# Substitutions in an antibody Fv directed at a ribonuclease P protein

The target is the ribonuclease P protein component from Phycisphaerae.

Target (residues written without a prefix): MLFSRKARLTSKDDFARMFSEGTRKKSGPLLVYRRENELDRARLGLSVPKRVGNAVVRNLIKRRCREAFRALQHDLPGLDIMVTVRFHSPLPMESYKKLIVDGISK

Starting Fv (heavy chain H: and light chain L:, each numbered sequentially): VH: EVQLVESGGGLVQPKGSLKLSCAASGFTSSKNYMNWVRQAPGKGLEWVARIESKLNKYVTYYADSVKDRFTISRDDSQSMLYLQMNNLKTEDTAMYYCVRGRSRYWGQGTSVTVSS VL: DIQMTQSPASLSASVGETVTITCRASGNVNNNLAWFQQKQGKSPQLLVYNANTLLDGVPSRFSGSGSGTQYSLKINSLQPEDFGSYYCQHSSWNGFTFGGGTKLEIK

The predicted pose of the binder on its target:
């Protein structure tokens, strides 16, 4: 299933709320923010800065993180999740899945 | 269709105990945070307690007004949420609501009256 | 801990009027604020979350606004079904805080 528009964190206000009220946890090369939302579905925002690699590398990481989220989302409560990616060699989707689960755990 | 149905309320004397129950249906209870919220007669809403999902190891939180007297718990195999209320006081008189998540889904409430 | 001061405590208005209810937080809540409606004898119902986002199915005559420590709920063209009590709420990872409520009565 494609990563739908409704599953995305995209607004400036969404990110501000994540930084002010969310919790932050380092999970390997990921910095994972989480905040409960008022929806009955999880949402994902990604930040893959240029320092991580060229466009090919960054798009690969984005795709694999989105695939990992898609595998998780129907098992998650209403959480807004933002993932900021630090420099690393791209990992398999299953690794990003485990890292995201660790990052949203308290 | 999410449904939350509270029960176990009633009349109790001060220093007594009650255990409230909330039967949940229409969702997988273990994946959800659950809360109790109360409302004294003619008064506003007051959050009471929260229990985390299984992913977050069922960690609990309490309002200062009920700490050490109330215990929130859950049984995900039966899709039940509980509130054990001990050493009750007259100020605990309220309608008690079971609430899923960030207050989007509410039960109808169960009434607790603490009176001599 | 954040405390929420809601005003007015009660408000009388006629059908068709526009009313505004305010909520002040003791510290910056950065739009982590929700509005609830409670009709007499019923459970509270979510109207607005994240300060200004209307829950699907809520009439567009409701709107939320504000930032920082000051927030408002506006109800345009009051309808008979809008009378009841209104609460603001701030949520954090370990609990909720509600405003004191506003009782909206028919004049």
């Amino acid at each position: 299933m494609l990563f739908s528009r409704k599953a995305r964190l995209t607004s400036k206000d969404d990110f501000a709320r994540m930084f002010s009220e969310g919790t932050r946890k380092k999970s390997g090369p990921l910095l994972v923010y989480r905040r409960e939302n008022e929806l009955d579905r999880a949402r994902l925002g990604l930040s893959v800065p240029k320092r991580v690699g060229n466009a090919v590398v960054r798009n690969l990481i984005k795709r694999r993180c989105r695939e990992a989220f898609r595998a998780l989302q129907h098992d998650l409560p209403g959480l807004d999740i933002m993932v900021t990616v630090r420099f690393h060699s791209p990992l398999p989707m299953e690794s990003y899945k485990k890292l995201i689960v660790d990052g949203i755990s308290k | 269709e999410v449904q939350l149905v509270e029960s176990g309320g009633g009349l109790v004397q001060p220093k007594g105990s009650l255990k409230l129950s909330c039967a949940a249906s229409g969702f997988t209870s273990s994946k959800n945070y659950m809360n109790w919220v109360r409302q004294a007669p003619g008064k506003g809403l007051e959050w009471v307690a929260r229990i985390e999902s299984k992913l977050n190891k069922y960690v609990t939180y309490y309002a200062d007004s009920v700490k050490d007297r109330f215990t929130i718990s859950r049984d995900d195999s039966q899709s039940m949420l509980y509130l054990q209320m001990n050493n009750l006081k007259t100020e605990d008189t309220a309608m008690y609501y079971c609430v899923r998540g960030r207050s989007r889904y509410w039960g109808q409430g169960t009434s607790v009256t603490v009176s001599s | 801990d954040i405390q929420m001061t809601q005003s007015p405590a009660s408000l009388s208005a006629s059908v068709g009027e526009t009313v505004t209810i305010t909520c002040r937080a003791s510290g910056n809540v950065n739009n982590n604020l929700a509005w609830f409606q409670q009709k007499q004898g019923k459970s509270p119902q979510l109207l607005v979350y994240n300060a200004n986002t209307l829950l699907d199915g809520v009439p567009s005559r409701f709107s939320g606004s504000g930032s920082g420590t000051q927030y408002s709920l506006k109800i345009n063209s009051l309808q008979p079904e809008d009378f009841g009590s209104y609460y603001c709420q701030h949520s954090s990872w370990n609990g909720f805080t509600f405003g004191g409520g506003t009782k909206l009565e028919i004049k």

Every structure and every effect on binding described here is a computed prediction, not a measurement.

## L:N30→K + L:W93→D

In the starting design, the first template, L:N30 of CDR-L1 hydrogen-bonds to the target's S20, while L:W93 of CDR-L3 grazes T23. Predicted affinity after the two substitutions stands above that of the template, and this variant replaces it.

L:K30 rests against E21, and L:D93 meets K106 with a backbone hydrogen bond. Elsewhere H:Y33 gains a hydrogen bond to E36, and H:R104 loses its salt bridge to D40. Each new charge lies near an opposite one, a plausible source of the gain, but neither can be credited alone.

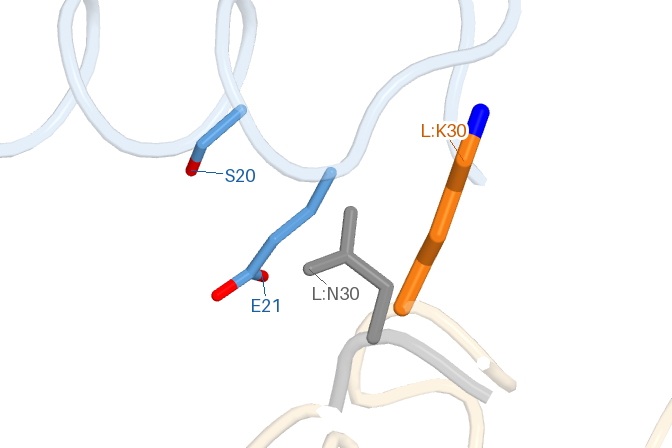
L:N30→K beside S20 and E21, with the old binder laid onto the new pose, the old side chain gray, the new one orange and target residues blue. Each close-up shows one of several predicted models, with close polar atoms joined by dashes; the discussion ignores those that don't recur across predictions.

## H:Y105→N + L:D93→W

H:Y105 of CDR-H3 hydrogen-bonds to D40, and L:D93 lies against K106. The thing to know about this pair is that it leaves the predicted interaction about the same. The template is kept.

H:N105 has no lasting contact, and L:W93 only brushes K106. Neither former contact appears essential in this template.

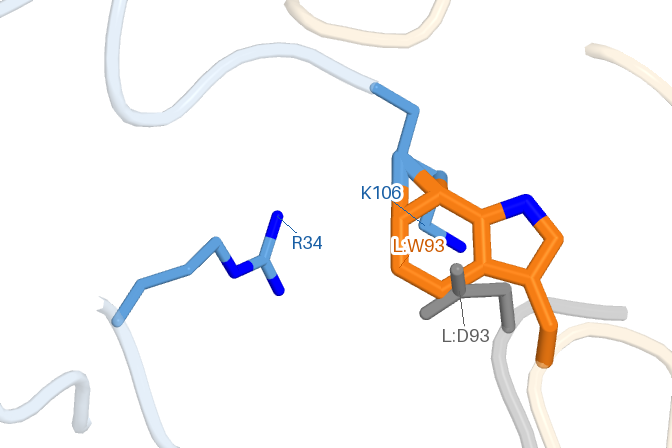
L:D93→W with target residues R34 and K106.

## L:V29→I

L:V29 of CDR-L1 makes no persistent contact with the target. For modelled binding, isoleucine here is essentially neutral, and the template stays. L:I29 is equally uninvolved, so its extra methyl group seems merely tolerated.

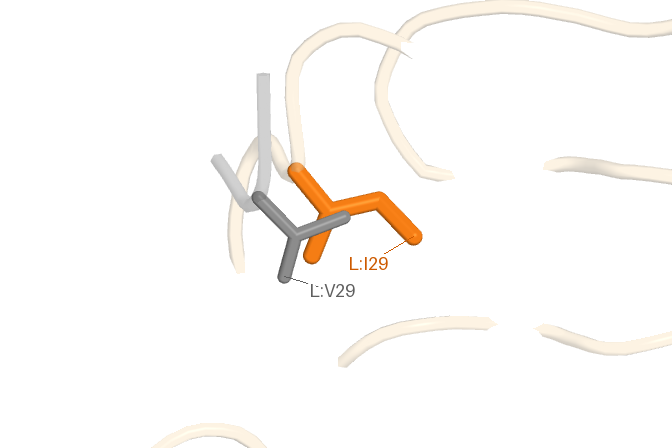
L:V29→I, with no target residue near enough to draw.

## H:K31→Y + L:N32→R

H:K31 of CDR-H1 lies along H74, D75 and L76 of the target, hydrogen-bonding to the backbone there. L:N32 of CDR-L1 lightly touches E21 and R35. What the pair does to predicted binding is weaken it, so it is set aside.

The variant cannot be placed reliably on the target, leaving its contacts unknown. Loss of the lysine's charged donor could matter, as could an arginine brought near R35.

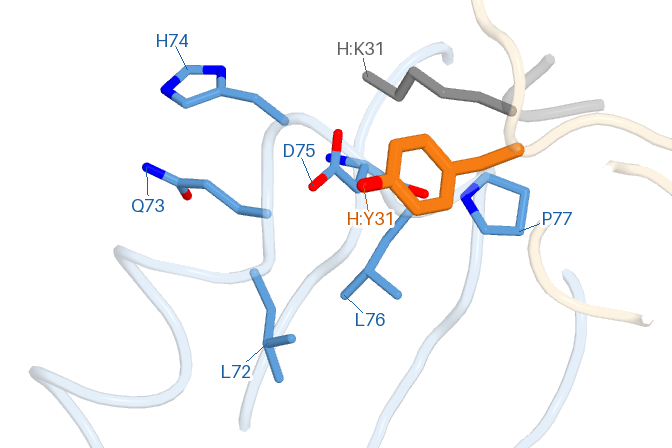
H:K31→Y beside target residues L72 to P77, with the variant laid onto the template's pose.

## H:Y105→I

This substitution removes the hydroxyl-bearing ring of H:Y105, which hydrogen-bonds to D40. Computed affinity afterwards stands roughly level with that of the template, which is retained.

H:I105 holds no steady contact, while H:Y33 now leans on P77. As with asparagine at this position, the hydrogen bond seems dispensable.

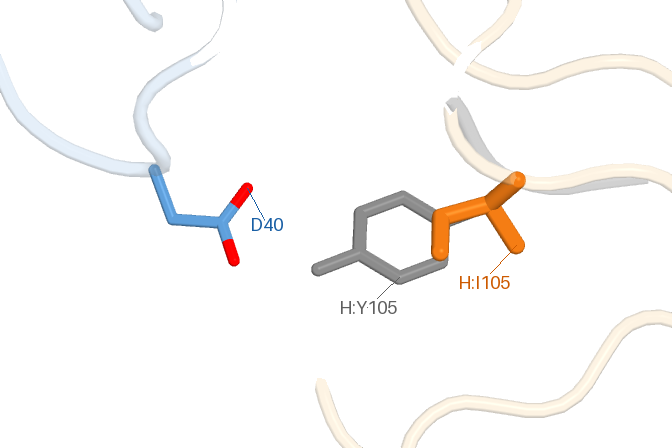
H:Y105→I with target residue D40.

## L:N32→A + L:N50→G

L:N32 skims E21 and R35, and L:N50 of CDR-L2 skims R35. The thing to know about trimming both is that it greatly weakens the predicted interaction. The template is unchanged.

No dependable binding geometry emerges, and such faint contacts do not explain so large a loss. The asparagines may support their loops, or glycine may make CDR-L2 too flexible.

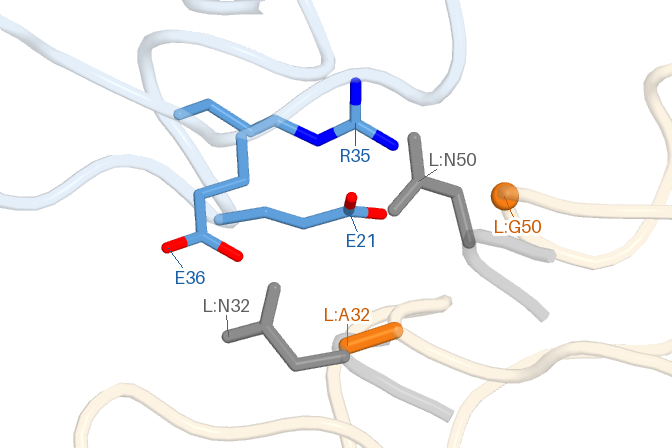
L:N32→A + L:N50→G near target residues E21, R35 and E36.

## L:N31→D + L:N50→S

L:N31 of CDR-L1 hydrogen-bonds to E21, and L:N50 just reaches R35. For predicted binding, the pair is about neutral and is not adopted.

L:D31 forms a salt bridge with R17, and L:S50 makes a backbone hydrogen bond with the same residue. However, the new carboxylate also sits near E21, and H:R50 loses its salt bridge to E36. On this helix of mixed charge, gains and costs probably cancel.

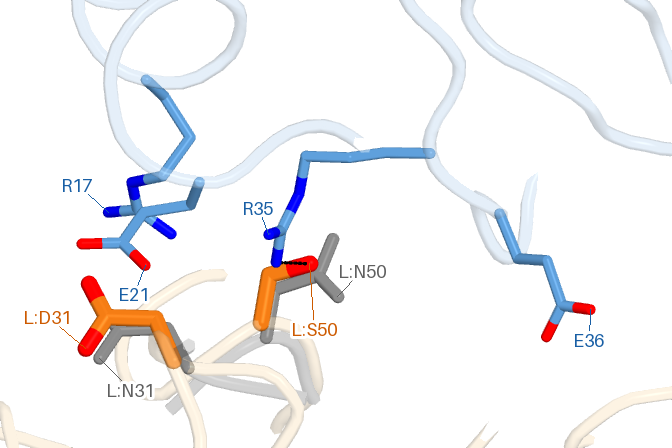
L:N31→D + L:N50→S among target residues R17, E21, R35 and E36.

## H:R104→K

H:R104 of CDR-H3 makes only glancing contact with E38. What lysine does to modelled binding is strengthen it, and this variant becomes the template.

H:K104 forms a salt bridge with D40. L:Y49 settles against N37 and L:N50 gains backbone hydrogen bonds with R17 and E36, although H:R50 loses its bridge to E36. Because the charge is conserved, the benefit likely comes from fit, with the smaller cationic group better suited to this acidic loop.

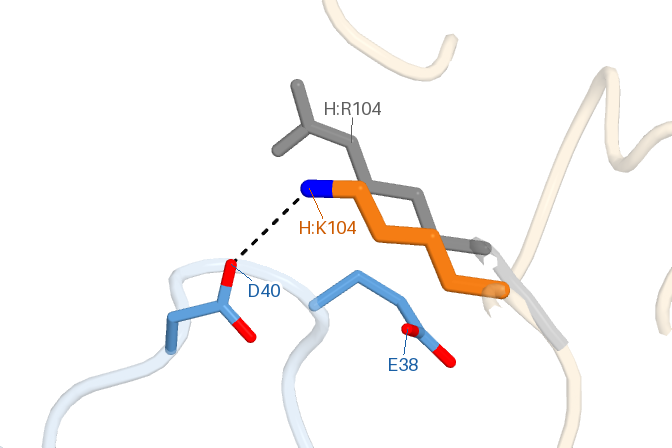
H:R104→K with target residues E38 and D40.

## L:V29→I + L:N94→D

L:V29 has no regular partner on the target, and L:N94 of CDR-L3 grazes K106. Expected affinity after both substitutions stands above that of the template, and both are carried forward.

Neither new residue touches the target steadily, so direct contacts do not explain the gain. H:K104 adds a hydrogen bond to the backbone of E38, while H:R102 loses a salt bridge to E36 and L:D93 its backbone bond to K106. The earlier neutrality of L:V29→I points toward the aspartate, perhaps acting through longer-range attraction, but that test used a different template.

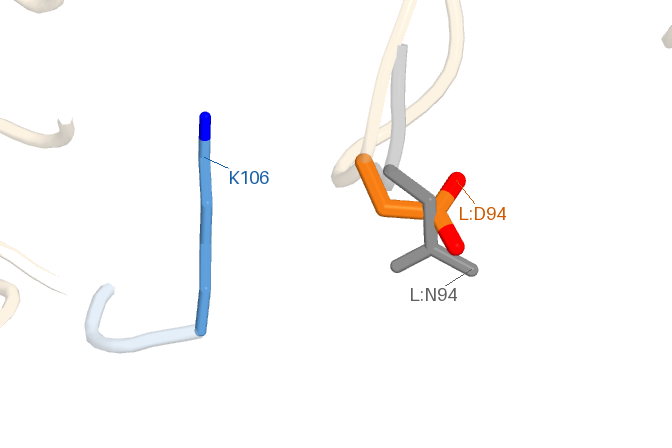
L:N94→D with target residue K106.

## H:N56→D + L:K30→N

H:N56 of CDR-H2 hydrogen-bonds to the backbone of K106, and L:K30 now only brushes S20 and E21. The thing to know about this pair is that it sharply weakens the computed interaction. The template stays.

The Fv shifts on the target. H:D56 gains a salt bridge to R34 but gives up the backbone bond, and H:K104 loses its hold on E38. A new ion pair apparently cannot repay the wider disturbance, which either substitution could cause.

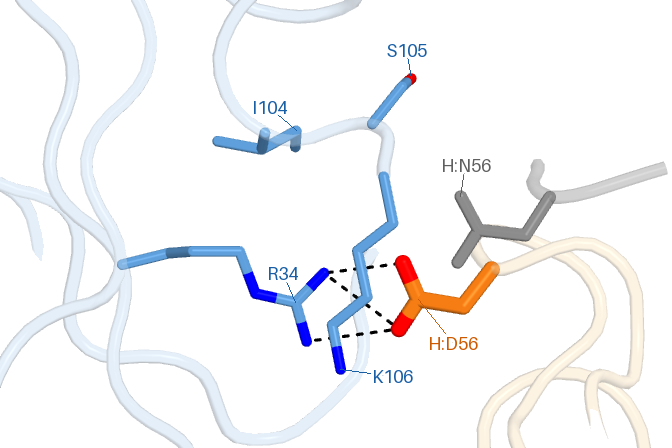
H:N56→D with target residues R34, I104, S105 and K106.

## L:K30→H + L:D93→W

L:K30 lies at the edge of S20 and E21. In the present template, L:D93 forms a salt bridge with R34 and rests on K106. For predicted binding, the pair is highly detrimental and is discarded.

The modelled complex is too uncertain to assign contacts. Removing charges that complement both E21 and R34 may leave the light chain poorly anchored.

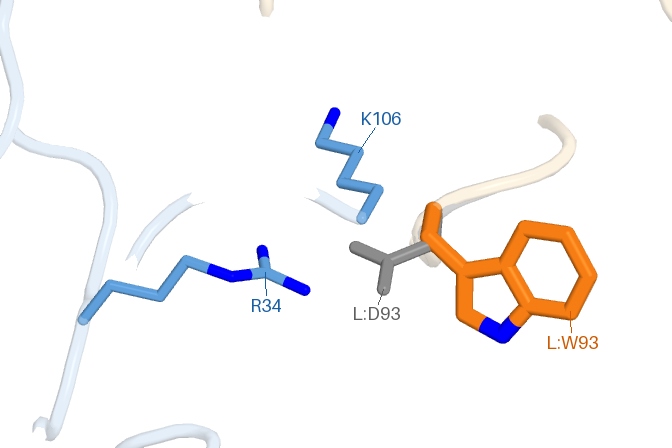
L:D93→W near R34 and K106, with the variant laid onto the template's pose.

## H:R102→I + L:D93→N

H:R102 of CDR-H3 hydrogen-bonds to the backbone of E36 and pairs with E38, while L:D93 pairs with R34. What these substitutions do to expected binding is weaken it severely, and neither is kept.

H:I102 still lies against E36 and E38, but without polar bonds, and L:N93 scarcely reaches R34 and K106. Mere contact seems a poor replacement for charge pairing, though the two losses cannot be separated.

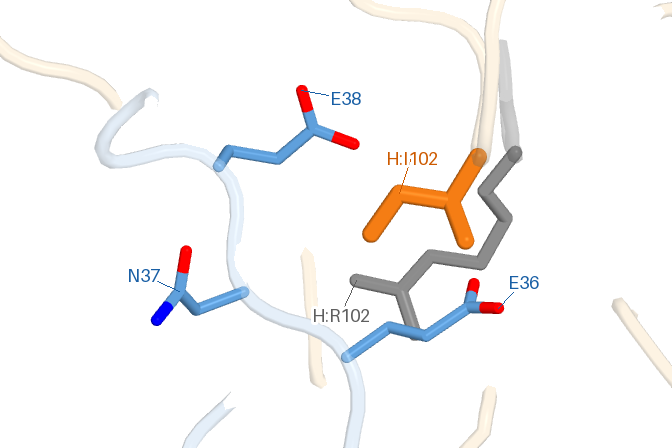
H:R102→I with target residues E36, N37 and E38.

## H:M34→I + L:D93→W

H:M34 of CDR-H1 has no stable target contact, whereas L:D93 engages R34 and K106. Predicted affinity after the pair stands below that of the template, which is retained.

L:W93 lies on K106 but cannot form the salt bridge to R34, and H:I34 stays out of contact. The template that tolerated tryptophan earlier lacked this bridge, which may explain the difference. An internal effect of H:I34 is also possible.

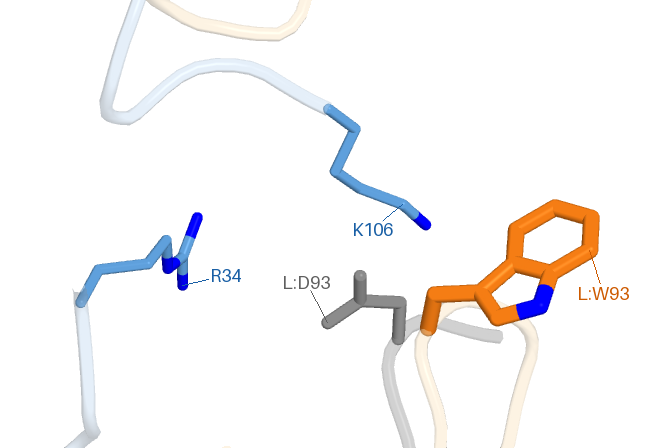
L:D93→W beside target residues R34 and K106.

## H:N32→T + H:L55→I

H:N32 of CDR-H1 grazes P77, and H:L55 of CDR-H2 makes a hydrophobic contact with I104. The thing to know about this pair is that it weakens the modelled interaction, so the template stands.

H:T32 loses touch with the target, while H:I55 reaches both V101 and I104. These contacts offer no clear explanation. Both new residues are β-branched and might strain their loops.

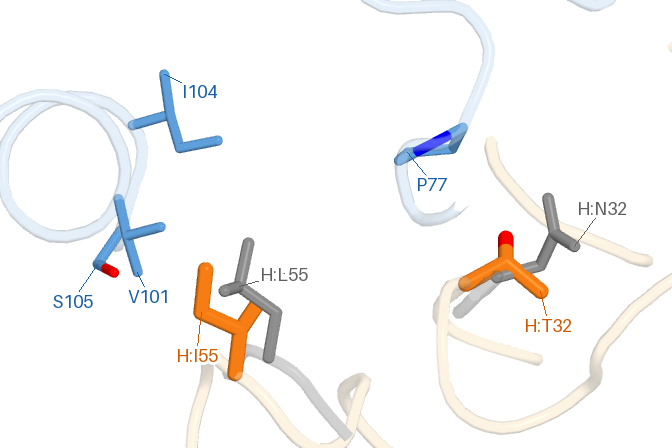
H:N32→T + H:L55→I with target residues P77, V101, I104 and S105.

## H:Y33→F + H:R100→D

H:Y33 of CDR-H1 hydrogen-bonds to E36, and H:R100 of CDR-H3 forms a salt bridge with D40. For computed binding, the pair is strongly detrimental and is not adopted.

The variant finds no well-defined position on the target. Reversing a charge beside D40 probably introduces repulsion, and the missing tyrosine hydroxyl may add to the cost.

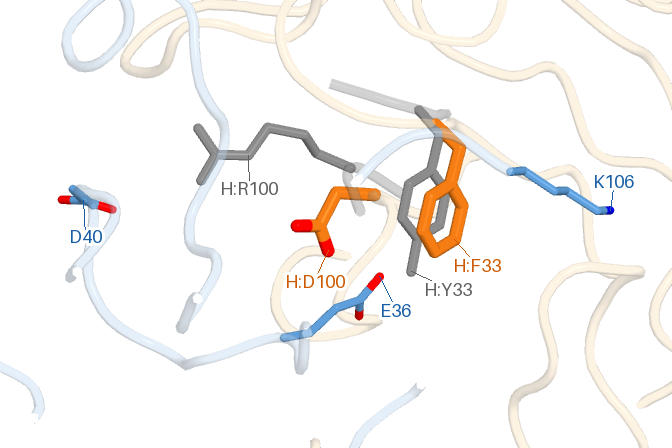
H:Y33→F + H:R100→D with target residues E36, D40 and K106.

## The resulting design and the target's preferences

The best design overall carries H:R104→K + L:V29→I + L:N30→K + L:W93→D + L:N94→D. Its predicted binding is far better than that of the starting Fv, and its interface is modelled with confidence.

Final Fv: VH: EVQLVESGGGLVQPKGSLKLSCAASGFTSSKNYMNWVRQAPGKGLEWVARIESKLNKYVTYYADSVKDRFTISRDDSQSMLYLQMNNLKTEDTAMYYCVRGRSKYWGQGTSVTVSS VL: DIQMTQSPASLSASVGETVTITCRASGNIKNNLAWFQQKQGKSPQLLVYNANTLLDGVPSRFSGSGSGTQYSLKINSLQPEDFGSYYCQHSSDDGFTFGGGTKLEIK

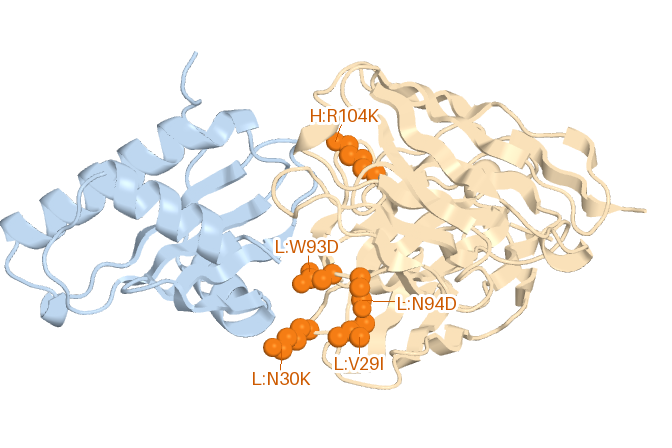
The whole final complex, with the target pale blue, the binder pale orange and side chains that differ from the start as orange spheres.

The predictions favor a cationic CDR-H3 against the target's acidic stretch from E36 to D40. H:R100 and H:K104 pair with D40, H:R102 pairs with E38, and lysine is preferred to arginine at H:104. Nearby, H:Y33 supplies a hydrogen bond to E36, whereas the bond from H:Y105 appears optional.

At the basic R34 and K106, they favor acidic partners, L:D93 and H:E52, with neutral H:N56 bonding to the backbone. H:K31 beside D75, H:L55 on I104 and the small polar residues of CDR-L1 and CDR-L2 near R17, E21 and R35 complete the interface.

The predictions disfavor removing or reversing the complementary charges, stripping L:N32 and L:N50 together, placing bulkier residues at both H:31 and L:32, and β-branching at both H:32 and H:55. These warnings rest on paired substitutions, so they apply most firmly to the combinations. An added salt bridge is no assurance of a gain when it comes with a like-charged neighbor or a displaced CDR-H3.